A minibinder for a charged patch on ribulose-phosphate 3-epimerase

A protein surface rich in lysine, arginine and carboxylates poses a difficult problem of recognition. Its side chains are flexible and well hydrated, so a partner must repay the cost of ordering them and displacing their water, and a group that attracts one may repel its neighbor. The site considered here, a stretch of helix and loop on ribulose-phosphate 3-epimerase from Mobiluncus mulieris, is such a surface.

The target has the sequence: MKIKIYPSVLNCDQMHFADQLNAIDSADGVHLDIMDNHFVPNLTWGLPTAQAVVKSTTLPVDAHLMIDNPDRWAPEYAKAGCSIVSFHFEAAKAPLRTAEAIRELGAKPGIALNPATPVSVLADILPRFDQVLLMSVEPGFGGQGFIPEVYPKIKRLRKMIEEARLSTDIEVDGGISDKNIAKVVEAGANVIVAGSFVFKREPARAIAKLREIAVGVR

The starting design is a 90-residue minibinder: QLIGGLTRNEFLDIAEDLLEDIDDAAQKVKQDPTKKNIKKFKKAQKALKDHLKEAGVKIEKKDLKYLEGDAQQFDVNKVLKAIRKVVDAR

In silico complex, binder last:
Amino acid sequence: MKIKIYPSVLNCDQMHFADQLNAIDSADGVHLDIMDNHFVPNLTWGLPTAQAVVKSTTLPVDAHLMIDNPDRWAPEYAKAGCSIVSFHFEAAKAPLRTAEAIRELGAKPGIALNPATPVSVLADILPRFDQVLLMSVEPGFGGQGFIPEVYPKIKRLRKMIEEARLSTDIEVDGGISDKNIAKVVEAGANVIVAGSFVFKREPARAIAKLREIAVGVR
Amino acid sequence: QLIGGLTRNEFLDIAEDLLEDIDDAAQKVKQDPTKKNIKKFKKAQKALKDHLKEAGVKIEKKDLKYLEGDAQQFDVNKVLKAIRKVVDAR
Repeated sequence: MKIKIYPSVLNCDQMHFADQLNAIDSADGVHLDIMDNHFVPNLTWGLPTAQAVVKSTTLPVDAHLMIDNPDRWAPEYAKAGCSIVSFHFEAAKAPLRTAEAIRELGAKPGIALNPATPVSVLADILPRFDQVLLMSVEPGFGGQGFIPEVYPKIKRLRKMIEEARLSTDIEVDGGISDKNIAKVVEAGANVIVAGSFVFKREPARAIAKLREIAVGVR
Repeated sequence: QLIGGLTRNEFLDIAEDLLEDIDDAAQKVKQDPTKKNIKKFKKAQKALKDHLKEAGVKIEKKDLKYLEGDAQQFDVNKVLKAIRKVVDAR
């Protein structure tokens, strides 16, 4: 299974956003955190920024919607050109209709879970999503400590995917560094989001380091 | 070109690890400013300063406050940018 490294631009120098996107050219995608200060206690970017990011990079844009009412807004991020649009199970009233709308617009629908939400909630709907995003911190702030209870959660989700004979990606987001990426991949994740580790270092070298460790698990 | 006997990547790998140590210690001081935590922060600052000195890397005077200042003044990104400016000018 191919390992993908998606730097989160939440921790980049926002005054030099275009330069920061260029600095992560060696990554597999760009993780864009959308926060509304209602679903999570923080506010980030909306559709104009997502459109600008899509236009400014050749990498796929992985939009992570930490917002209320994703049923209304998630299709707009697919229209903006995001390649993957993930919304939280806890926020959606009609996750299947929303996933279908994202797919009809040419993007891959993803479903995200907060740390406390068990993967079993996905048992009947897993085939409708191309990616499952597991939060390994409480959503809303960068720089939080990794929650090790996510390791058995990743393993259970990988088993569910394999038993259903699906090709669904497992994305892990929150507190990822060179110290824990090996265990995250060993547990069964294949899409790795890293924010502060990448942008508090020289990004290309940080991405290479994460990739080397992750690939070395096999 | 070597920087204190190290390649650019080797030098920066060490500097970045040391910056991470300072940043972690700074966060602990901000959360809980005990004498013990402040001492750990200053020790981490010294380790990076020694690494830079051994390599002959002198960051500009205007940026020294971001490395040598207290936990509130420390800025990992500004120090890294200052280091890279010197390293890349060689």

All structures and effects on binding described here come from computation, not measurement.

The binder presents its first and fourth helices to the site. On the first, Asp13, Glu16, Asp17, Glu20 and Asp23 face basic target residues, including Lys200, Arg201 and Arg205, while Arg8 pairs with the target's Glu202. On the fourth, Val76, Leu80 and Arg84 rest against the target's Lys200, Arg201 and Glu202, respectively. Each variant makes one swap in the working design, the best design up to that point, and is compared with it.

Owing to serine in place of the binder's Leu12, the complex is predicted to weaken greatly. The leucine, on the first helix, only grazes the target's Glu202 and Arg205, yet with serine the binder has no reliable placement. Such light contact hardly explains the loss. The leucine may shelter nearby salt bridges or steady the helix in a way that a small polar residue cannot, and it is retained.

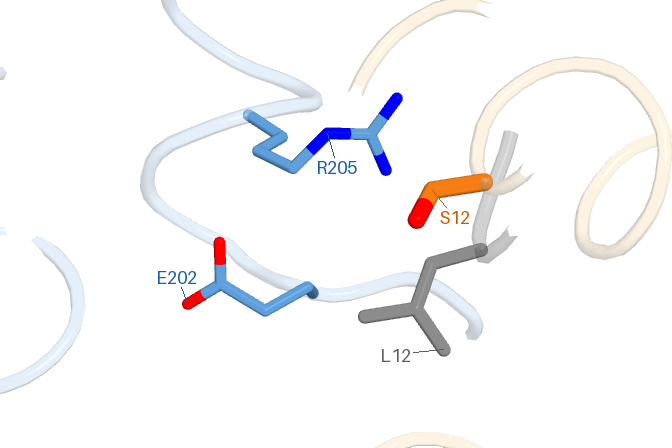
Serine (orange) in place of the binder's Leu12 (gray), with the target's Glu202 and Arg205 in blue. In every panel, a dashed line is a polar contact in that particular model; the discussion ignores those that don't recur across predictions.

The variant with asparagine in place of the binder's Gln27 is expected to bind the target more avidly than the working design. The swap shortens an amide side chain on the first helix by one methylene group. Neither residue keeps a lasting contact with the target, so the contacts do not explain the gain. Asn27 enters the working design.

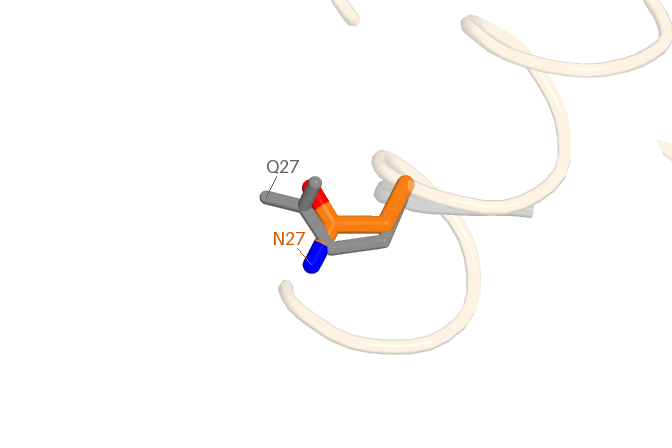
Asparagine in place of the binder's Gln27, with no target residue near enough to be drawn.

According to the prediction, glutamate in place of Asn9 makes the binder far worse at holding the target. This first-helix asparagine lies against the target's Arg205, whereas the glutamate variant settles into no dependable bound arrangement. An acid beside an arginine looks attractive, but the longer side chain may fit poorly, or its charge may crowd an already acidic helix face. Asn9 stays.

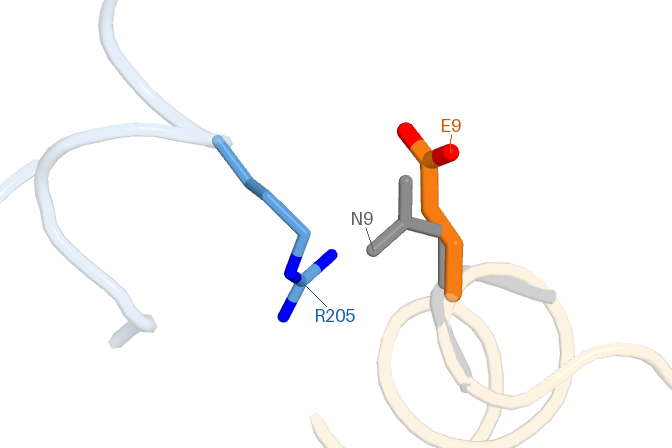
Glutamate in place of the binder's Asn9, overlaid on the earlier design's pose beside the target's Arg205.

Lysine in place of Glu54, within the binder's second helix, has an essentially neutral influence on predicted binding. Neither side chain engages the target steadily, which probably explains why even a reversal of charge is tolerated. The swap is not carried forward.

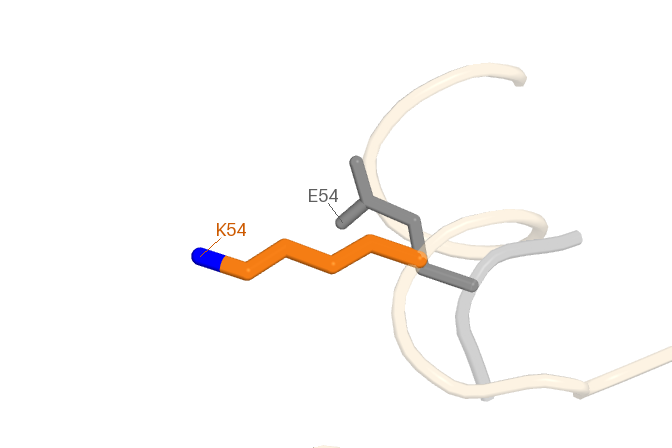
Lysine in place of the binder's Glu54, with no target residue close enough to show.

With asparagine in place of the binder's Arg84, the modelled complex weakens. The arginine leans on the target's Glu202 and forms a salt bridge with it, while asparagine makes no stable contact. Elsewhere, the binder's Asn9 gains hydrogen bonding to the target's Arg205, but the binder's Glu20 loses its salt bridge to the target's Lys179. A short polar residue may cover this surface poorly and give the fourth helix less support. The working design is unchanged.

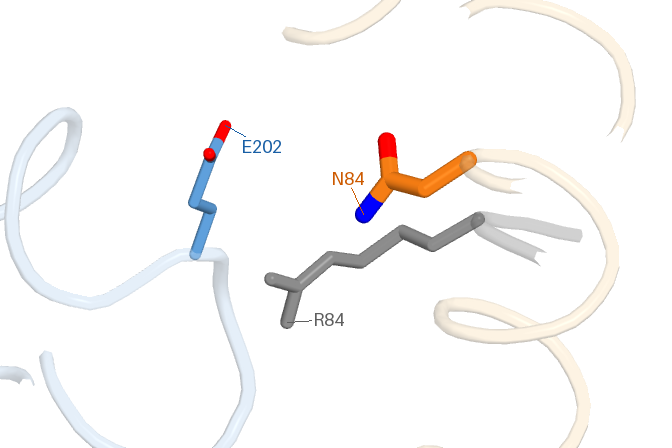
Asparagine in place of the binder's Arg84, shown with the target's Glu202.

The variant with glutamate in place of the binder's Leu80 is expected to bind far less avidly than the working design. Leucine nestles against the target's Arg201, and with glutamate no well-defined complex emerges. Arginine offers a hydrocarbon stem as well as a charged tip, and acids on the binder's first helix already pair with this tip. Position 80 therefore seems to call for nonpolar cover, and Leu80 is kept.

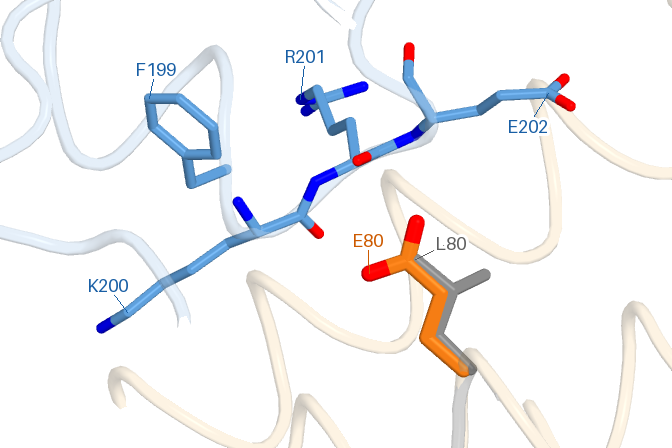
Glutamate in place of the binder's Leu80, overlaid on the earlier design's pose with the target's Phe199, Lys200, Arg201 and Glu202.

According to the prediction, leucine in place of Arg84 makes the binder better at holding the target. Leucine gives up the salt bridge to the target's Glu202 and only brushes that residue. The binder's Asn9 gains a hydrogen bond to the target's Arg205, while the binder's Asp88 comes near the like charge of Glu202. Since the asparagine variant also loses the bridge and gains the hydrogen bond, these changes alone cannot explain the benefit. More plausibly, the position suits an aliphatic, helix-favoring side chain, qualities that leucine shares with arginine's stem and asparagine lacks. Leu84 joins Asn27 in the working design.

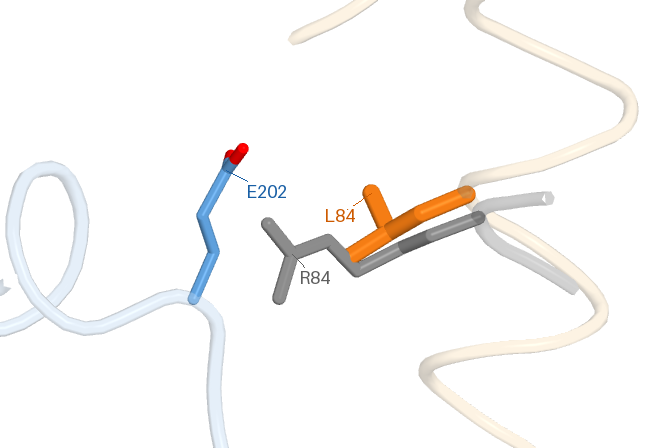
Leucine in place of the binder's Arg84, shown with the target's Glu202.

Serine in place of Lys81, within the binder's fourth helix, has little influence on computed binding. Although it directly follows Leu80, this position makes no persistent contact with the target as either residue, so its length and charge appear to matter little. Lys81 remains.

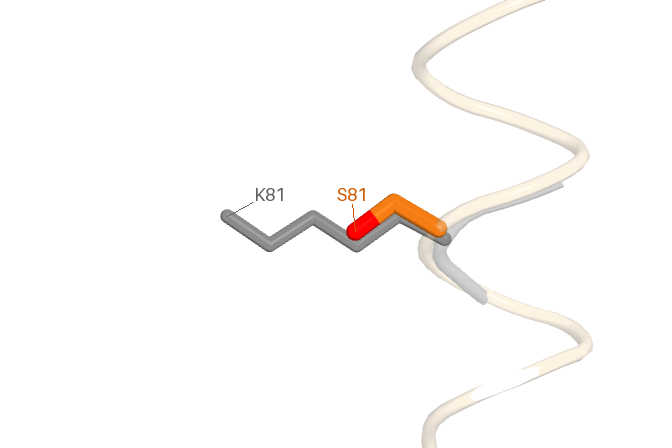
Serine in place of the binder's Lys81, with no target residue near enough to appear.

Owing to tyrosine in place of the binder's Glu16, the predicted complex weakens sharply. Glutamate lies along the target's Arg201, forms salt bridges with Arg201 and Arg205, and accepts a hydrogen bond from the backbone of Glu202. Tyrosine rests against Arg201 and Glu202 and hydrogen-bonds to the latter, but has no charge to offer. The binder's Asn9, Leu80 and Leu84 gain packing contacts, while its Leu12 loses contact with the target's Arg205. Added packing apparently cannot replace the ion pairs, and the swap is set aside.

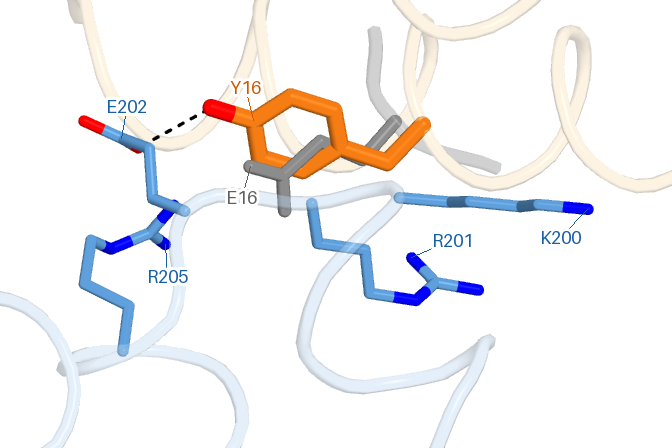
Tyrosine in place of the binder's Glu16, among the target's Lys200, Arg201, Glu202 and Arg205.

The variant with glutamine in place of the binder's Asn9 is expected to bind less avidly than the working design. Here asparagine hydrogen-bonds to the target's Arg205, whereas glutamine merely skims it. Both carry an amide, which suggests that length matters. Glutamate is as long as glutamine and may have suffered from its charge as well. Asn9 is retained.

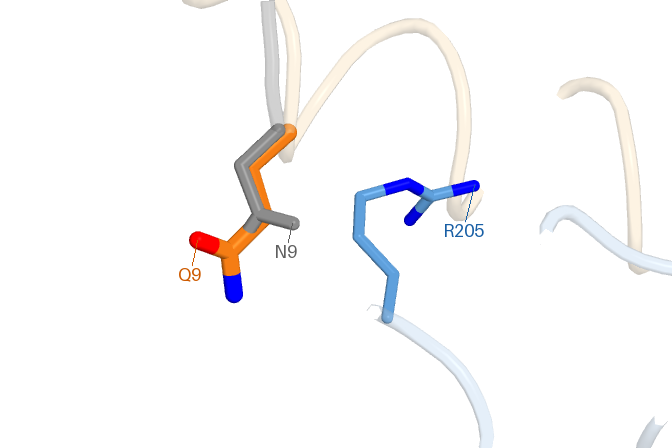
Glutamine in place of the binder's Asn9, beside the target's Arg205.

In the prediction, glutamine in place of Asn77 makes the binder no better or worse at holding the target. This fourth-helix asparagine hydrogen-bonds to the backbone of the target's Phe199. Glutamine keeps that bond and also reaches the backbone of the target's Asn11, but the cost of ordering a longer side chain may cancel the benefit. The working design keeps Asn77.

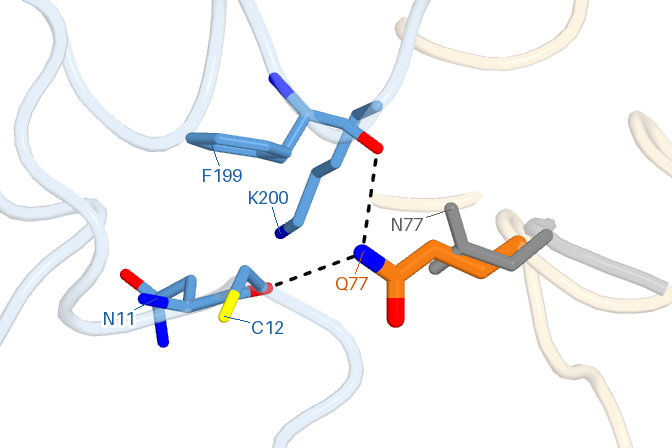
Glutamine in place of the binder's Asn77, with the target's Asn11, Cys12, Phe199 and Lys200.

Glutamine in place of Glu16, within the binding region of the binder, strongly disfavors predicted binding. Where glutamate links the target's Arg201, Arg205 and the backbone of Glu202, the glutamine variant yields no trustworthy binding geometry. The two side chains are almost identical in size and shape, so the missing negative charge is the likely cause. Glu16 stays.

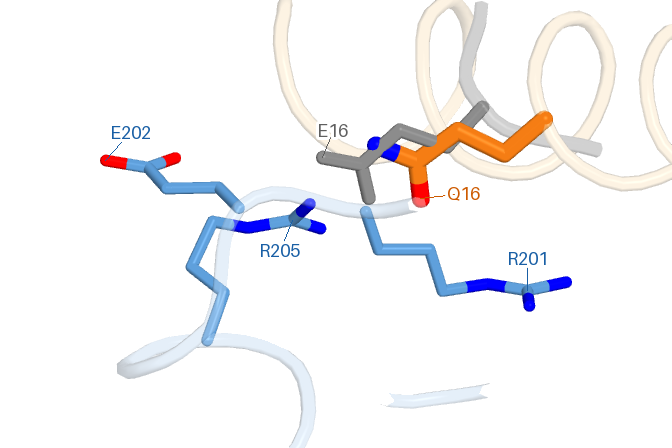
Glutamine in place of the binder's Glu16, with the target's Arg201, Glu202 and Arg205.

With alanine in place of the binder's Glu16, the computed complex weakens greatly. A methyl group can neither pair with the target's Arg201 and Arg205 nor accept a backbone hydrogen bond, and the binder's position becomes uncertain. Alanine suits helices well, so the loss probably reflects the absent carboxylate more than a disturbed fold. The swap is not adopted.

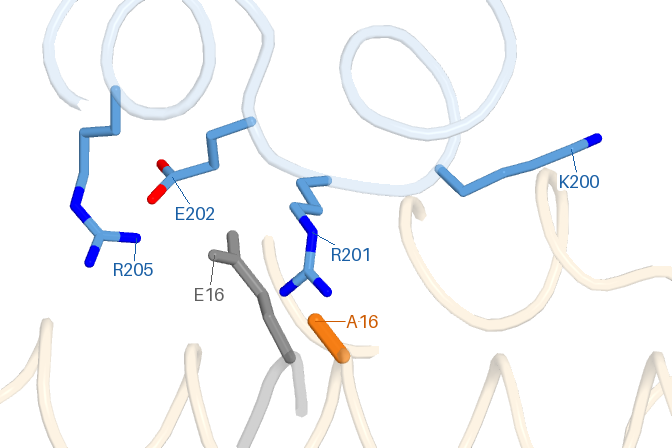
Alanine in place of the binder's Glu16, with the target's Lys200, Arg201, Glu202 and Arg205.

The variant with phenylalanine in place of the binder's Asp13 is expected to bind much less avidly than the working design. Aspartate forms a salt bridge with the target's Arg205, while the ring lies against the target's Lys209 instead. The binder's Glu16 also loses its salt bridge to the target's Arg201, suggesting that neighboring ion pairs hold one another in register. Asp13 is kept.

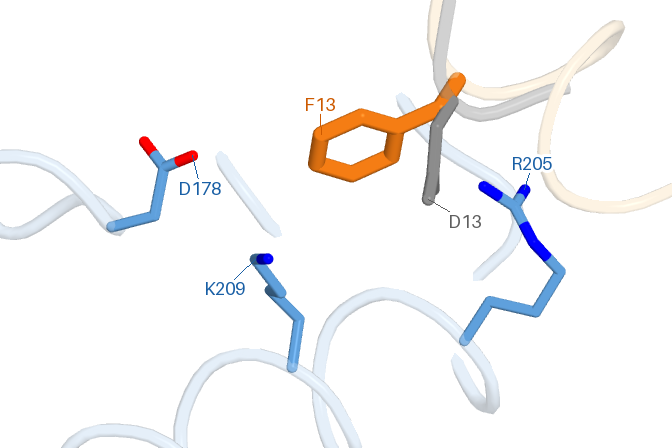
Phenylalanine in place of the binder's Asp13, with the target's Asp178, Arg205 and Lys209.

According to the prediction, aspartate in place of Glu16 makes the binder worse at holding the target. The shorter acid still touches the target's Arg201 and pairs with Arg205, but loses the salt bridge to Arg201 and the hydrogen bond to the backbone of Glu202. On the binder, Asn9 also loses its hydrogen bond to Arg205, and Asp17 its salt bridge to Arg201. The penalty is milder than for the uncharged replacements, implying that charge preserves part of the interaction and reach supplies the rest. Glu16 remains.

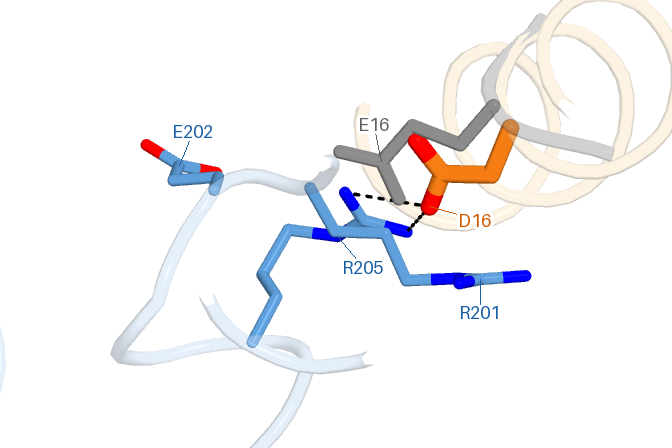
Aspartate in place of the binder's Glu16, with the target's Arg201, Glu202 and Arg205.

The best design of the series carries asparagine in place of Gln27 and leucine in place of Arg84. It is predicted to bind far better than the starting design, and its interface is modelled with confidence.

Its sequence is: QLIGGLTRNEFLDIAEDLLEDIDDAANKVKQDPTKKNIKKFKKAQKALKDHLKEAGVKIEKKDLKYLEGDAQQFDVNKVLKAILKVVDAR

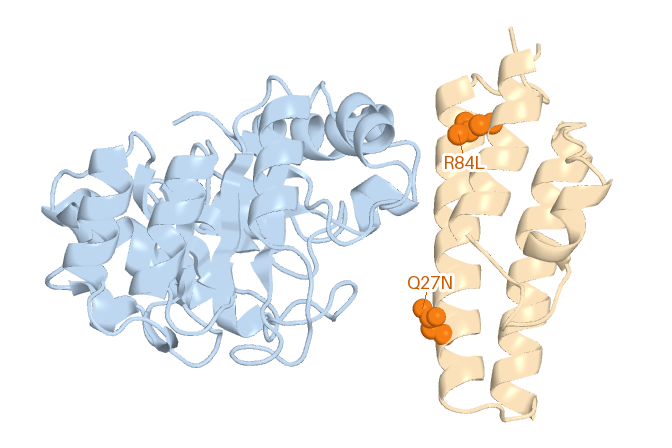
The whole final complex, with the target in pale blue, the binder in pale orange, and the binder's Asn27 and Leu84 side chains as orange spheres.

Against this target, the predictions favor an acidic helix face directed at the target's Arg201 and Arg205. The binder's position 16 needs both the charge and the reach of glutamate, supported by aspartate at 13 and the short amide of asparagine at 9. Its Arg8, Asp17, Glu20 and Asp23 add salt bridges whose individual worth is untested. Around these polar contacts, the predictions favor leucine at binder positions 12, 80 and 84, accept either amide at 77, and prefer asparagine to glutamine at 27 for reasons the contacts do not reveal. They disfavor neutralizing or shortening the acid at 16, placing an aromatic ring at 13, lengthening the side chain at 9, and exchanging the leucines for small polar or acidic residues, even where a positive charge on the target lies close by.